User: The target is Coil containing protein, from unclassified Caudoviricetes.

Target sequence: MAHIKGDYNGEWFNLNAESGITTGTAMKLQNQGTYRVVLQESTTEPLQSDWSGEFMTSLLEEEPSKIITEGSATIWARSSVNSTVSIFAQEI

Starting binder: SSNEKFKFPKGMLPEDVRAMFEHTRPELEKLSKEELREVVQNMVKNAKSPEAAEEARRLYRELLKELQ

Predicted complex (target, then binder):
Amino acid sequence: MAHIKGDYNGEWFNLNAESGITTGTAMKLQNQGTYRVVLQESTTEPLQSDWSGEFMTSLLEEEPSKIITEGSATIWARSSVNSTVSIFAQEI
Amino acid sequence: SSNEKFKFPKGMLPEDVRAMFEHTRPELEKLSKEELREVVQNMVKNAKSPEAAEEARRLYRELLKELQ
Repeated sequence: MAHIKGDYNGEWFNLNAESGITTGTAMKLQNQGTYRVVLQESTTEPLQSDWSGEFMTSLLEEEPSKIITEGSATIWARSSVNSTVSIFAQEI
Repeated sequence: SSNEKFKFPKGMLPEDVRAMFEHTRPELEKLSKEELREVVQNMVKNAKSPEAAEEARRLYRELLKELQ
């Protein structure tokens, strides 16, 4: 398991790389930061103009957690606000 | 063309719209008026609420004034 904490300047970051969890491994993600995070499954880094994906909300909102199934492509993440990200990642 | 590469998640709150617009602003400034309108319409379509949609329209109007 890992806790991703950092400032990514609103850019996409490779969640598998940052967490040390191998691409394709099933995992549970939880946004522990105050700002919403966008998640996108993609074999390549998404364009900076591309914000598509699913929101992982703050813990105070309805959907702060996501399950990533075994066999997924690389998971990319970015904050909707240019600020520090805090994501808990656990292999399942 | 360039408006096809600007994609947005469903359910944006006003703060999401504001943050994404400002992050993308350098690229938006290079678009034609028509291209910019199409991007903003995509933001409106994906807004969670009327308030978020209006934030997108407000930012559009402000950017157009600045480019004149």

Expert: All structures and binding effects here are predicted by computation, not measured.

User: What does the binder replacement K7->S do?

Expert: It is expected to hurt. This loop position keeps its backbone hydrogen bonds to target S49 and W51, and trades packing against D50 for a hydrogen bond. Lysine's positive charge may suit that aspartate better. Binder T24 also loses its bond to target W51.

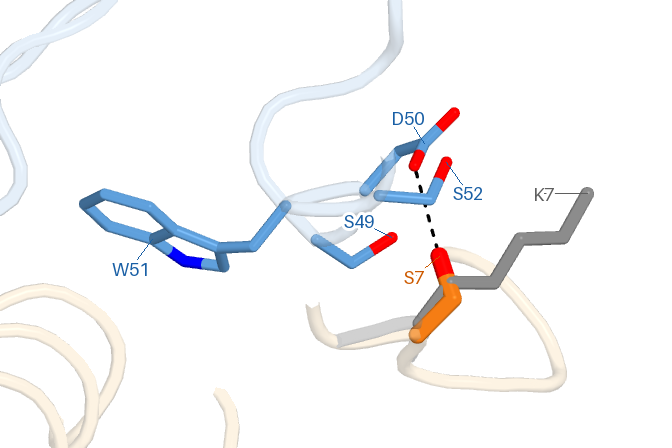
K7->S beside target S49, D50, W51 and S52, with the old side chain gray, the new one orange and target residues blue. Dashes in these pictures mark polar contacts in a single prediction; only those that persist from model to model count as bonds in the text.

User: And D16->P, in the first helix?

Expert: That is expected to hurt badly, leaving no reliable binding mode. D16 forms a salt bridge with target R36, hydrogen-bonds to S80 and rests against F55 and S80. Proline lacks the charge and may distort the helix.

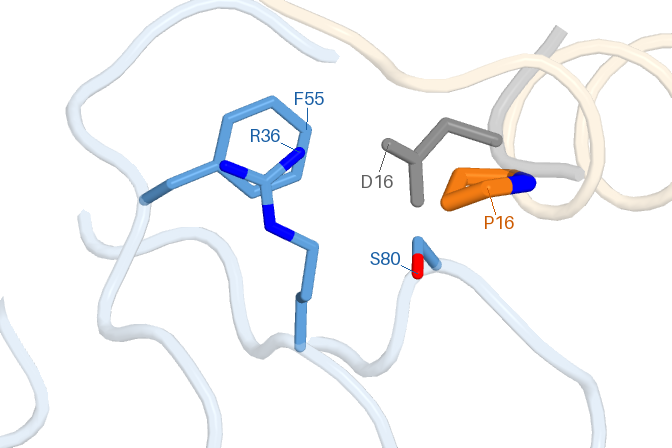
D16->P overlaid on the earlier pose, near target R36, F55 and S80.

User: How does F6->Q/P9->M fare?

Expert: The pair is expected to hurt greatly, and the binder cannot be placed with confidence. In the starting loop, F6 lies against target S49, and P9 against W51 and F55. Either replacement could be responsible.

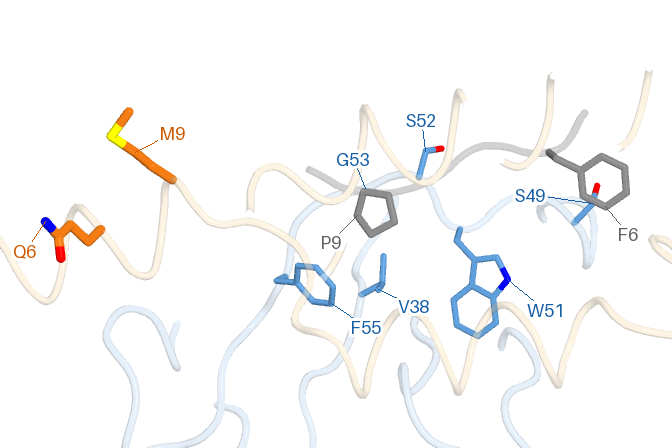
F6->Q/P9->M overlaid on the earlier pose, near target V38, S49, W51, S52, G53 and F55.

User: What about E27->L/K48->R?

Expert: This is expected to help, and it becomes the incumbent, the best design so far. In the first helix, E27 only grazes target S49, whereas leucine packs against Q48 and S49. Binder R48, in a loop, keeps lysine's salt bridge to target E62 and its proximity to the like-charged R36. The added packing may explain the gain, but neither replacement is tested alone.

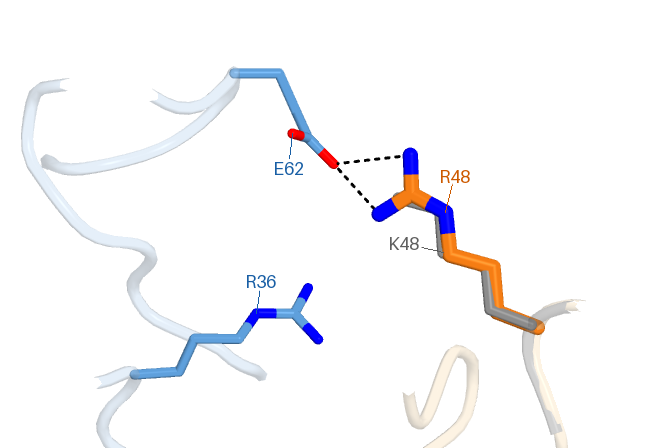
K48->R with target R36 and E62.

User: What happens with P9->A?

Expert: It is expected to hurt considerably. Alanine still touches target F55 and makes a backbone hydrogen bond to W51, but proline's packing on W51 disappears, as does binder F8's. The rigid ring probably shapes the loop against these aromatics.

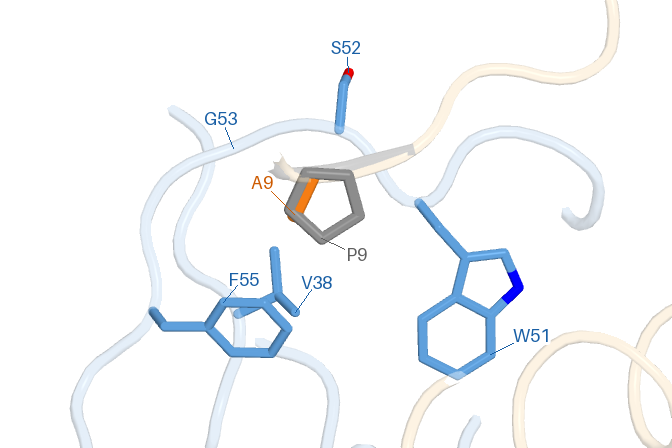
P9->A with target V38, W51, S52, G53 and F55.

User: And M12->F?

Expert: This step is expected to hurt severely, with no dependable complex predicted. M12 sits in the loop against target F55, where a rigid ring may not fit as flexible methionine does.

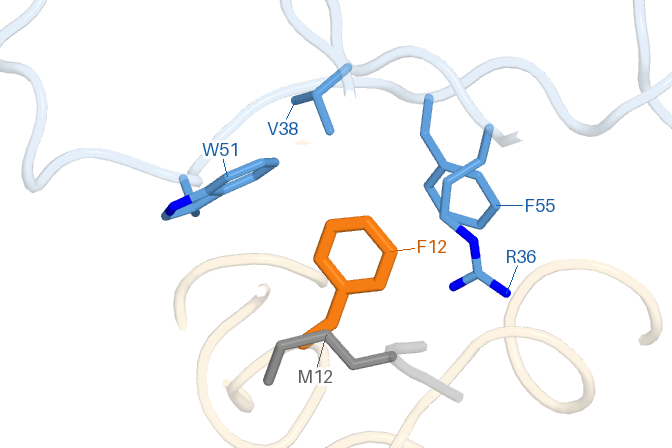
M12->F with target R36, V38, W51 and F55.

User: What does D16->E do?

Expert: It is expected to help, giving a new incumbent. Glutamate keeps the salt bridge to target R36, the hydrogen bond to S80 and the contact with F55, while adding packing on S80 and V81. Its extra reach seems to outweigh what is lost: binder M12 and M20 leave target F55, and binder L27 leaves target S49.

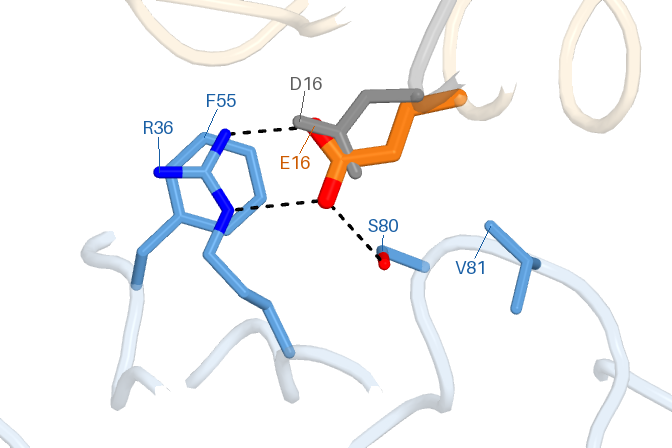
D16->E with target R36, F55, S80 and V81.

User: How about K7->Q/E16->I?

Expert: Together they are expected to hurt heavily, and no convincing pose emerges. They remove both the positive charge beside target D50 and the acid paired with target R36, so the damage cannot be assigned to one.

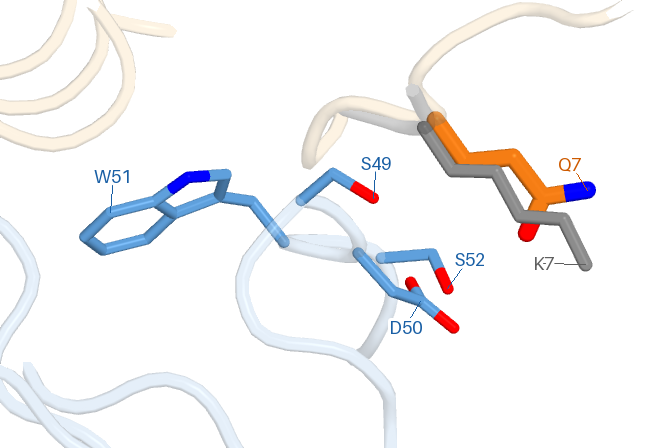
K7->Q from this pair, overlaid on the earlier pose near target S49, D50, W51 and S52.

User: And T24->V?

Expert: It is expected to hurt. On the first helix, threonine hydrogen-bonds to target W51. Valine is similar in size and packs against Q48, S49 and W51, but cannot make that bond, suggesting that a polar partner matters more here than added packing.

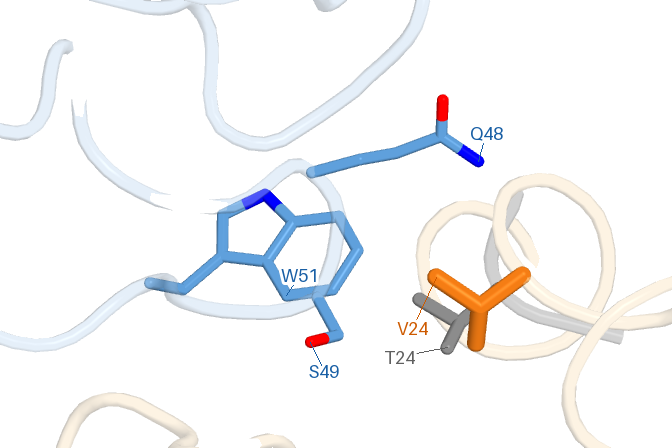
T24->V with target Q48, S49 and W51.

User: What comes of K7->I?

Expert: This replacement is expected to hurt a great deal. Isoleucine preserves the backbone bonds and the contact with target D50, and adds S52. Elsewhere, contacts shift both ways, with binder L13 leaving target R36 and binder E16 leaving target F55. As with serine, the missing positive charge may matter.

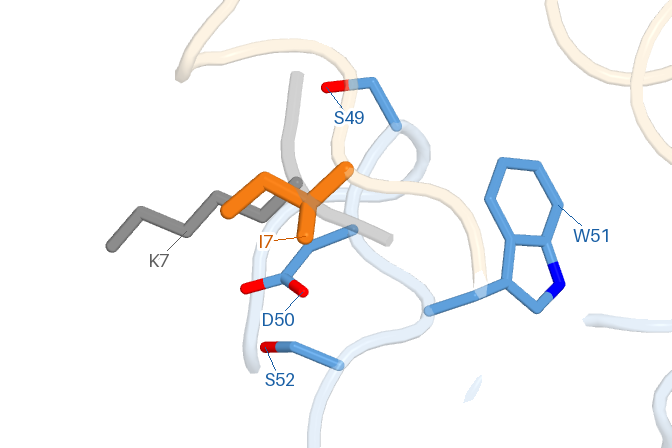
K7->I with target S49, D50, W51 and S52.

User: What about F6->G?

Expert: It is expected to hurt sharply, leaving the binder's placement uncertain. Glycine removes the ring that lies against target S49 and may loosen the loop beside binder K7's backbone bonds.

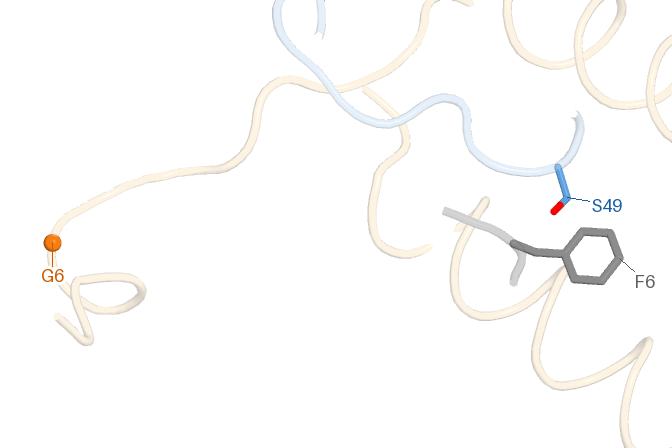
F6->G overlaid on the earlier pose, near target S49.

User: And K7->I/T24->P?

Expert: The combination is expected to hurt badly and yields no trustworthy pose. K7->I is already costly alone, so proline's share is unclear, though it removes the hydroxyl that bonds to target W51 and could bend the helix.

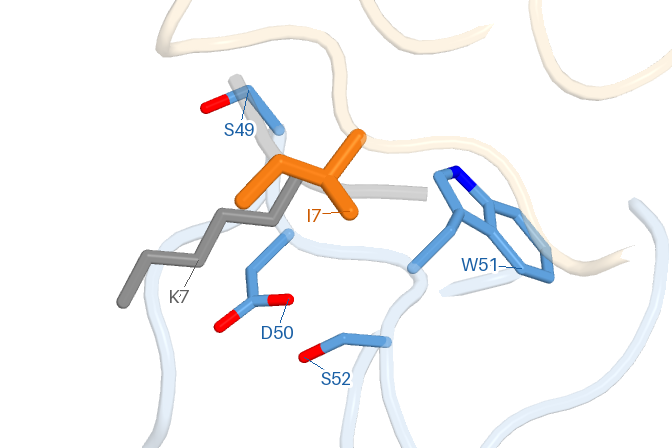
K7->I from this pair, with target S49, D50, W51 and S52.

User: How does T24->D fare?

Expert: It is expected to help, and it takes over as the incumbent. Aspartate keeps a hydrogen bond to target W51 and adds one to Q48. Binder H23 also gains a bond to target E11, and binder L27 packs on target Q48. Taken with the valine result, this suggests the site favors hydrogen-bond acceptors.

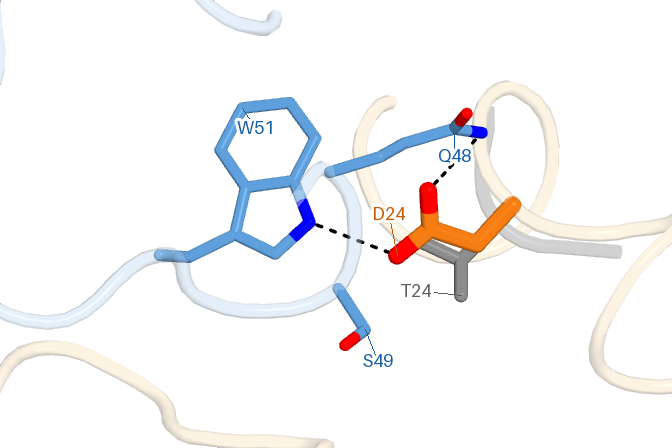
T24->D with target Q48, S49 and W51.

User: What does A19->K do?

Expert: It is expected to hurt greatly, with no credible docked arrangement. From the first helix, alanine nestles against target S80 and V81, where there is probably too little room for a long, charged side chain.

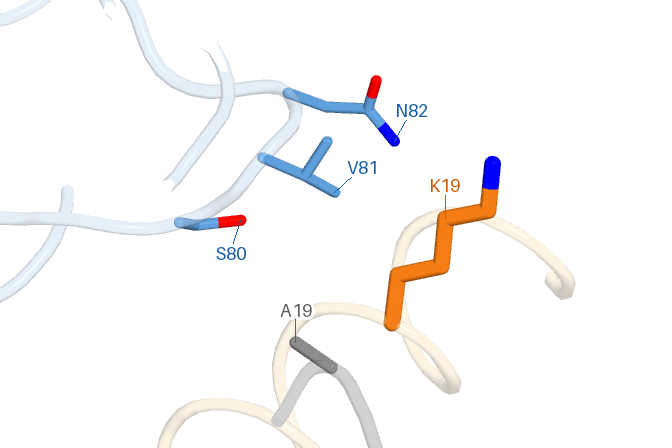
A19->K with target S80, V81 and N82.

User: And K5->V/H23->N?

Expert: This step is expected to hurt substantially. In the loop, valine keeps the backbone bond to target S49 but loses lysine's packing on L47. On the helix, H23 hydrogen-bonds to target E11 and the backbone of N9 and G10, and packs on G10, Q48 and W51. Asparagine retains only the W51 contact. That loss looks like the larger one, but the two are not separated.

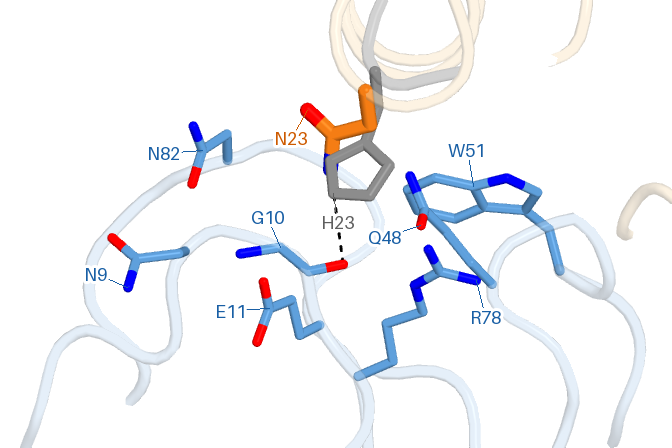
H23->N with target N9, G10, E11, Q48, W51, R78 and N82.

User: What about K7->I/G11->D?

Expert: These are expected to hurt severely. Isoleucine again keeps the backbone bonds and adds contact with target S52. In the same loop, G11's backbone bond to target R36 disappears, and aspartate scarcely reaches that arginine. Since K7->I is damaging by itself, the effect of G11->D remains uncertain.

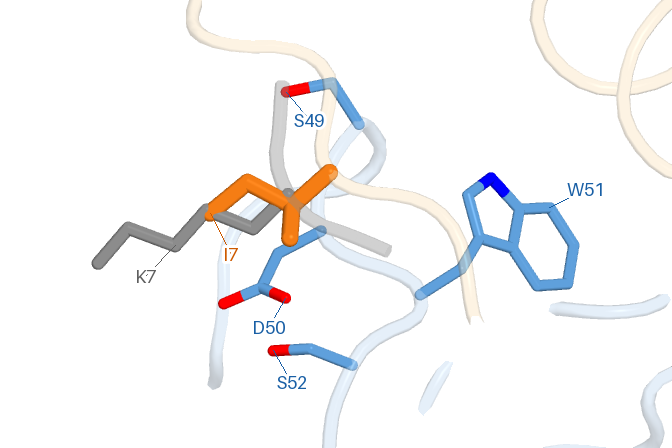
K7->I from this pair, beside target S49, D50, W51 and S52.

User: Which design is best overall, and what does this target want?

Expert: The best carries D16->E/T24->D/E27->L/K48->R. It is predicted to bind far better than the start, with a confidently modelled interface.

Final binder: SSNEKFKFPKGMLPEEVRAMFEHDRPLLEKLSKEELREVVQNMVKNARSPEAAEEARRLYRELLKELQ

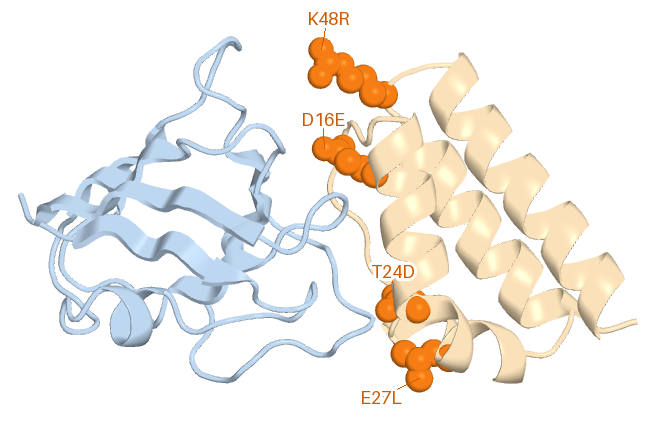
The whole final complex, with the target pale blue, the binder pale orange and side chains that differ from the start as orange spheres.

The predictions favor a binder loop and helix gathered around target W51 and F55. In the loop, they favor F6 against target S49, and K7 beside target D50 with its backbone bonded to S49 and W51. Binder F8 and P9 cover target W51, and G11's backbone bonds to target R36.

On the helix, they favor a long acid at 16 for target R36, a small residue at 19 against target S80 and V81, and an acceptor such as aspartate at 24 for target Q48 and W51. Binder M20 packs on target W51, and H23 reaches target N9, G10 and E11. Binder L27 and R48 are supported only as a pair.

The predictions argue against glycine at 6, serine or isoleucine at 7, alanine at 9, phenylalanine at 12, proline at 16, lysine at 19 and valine at 24. Extra nonpolar contact does not appear to repay the loss of a well-placed charge or hydrogen bond.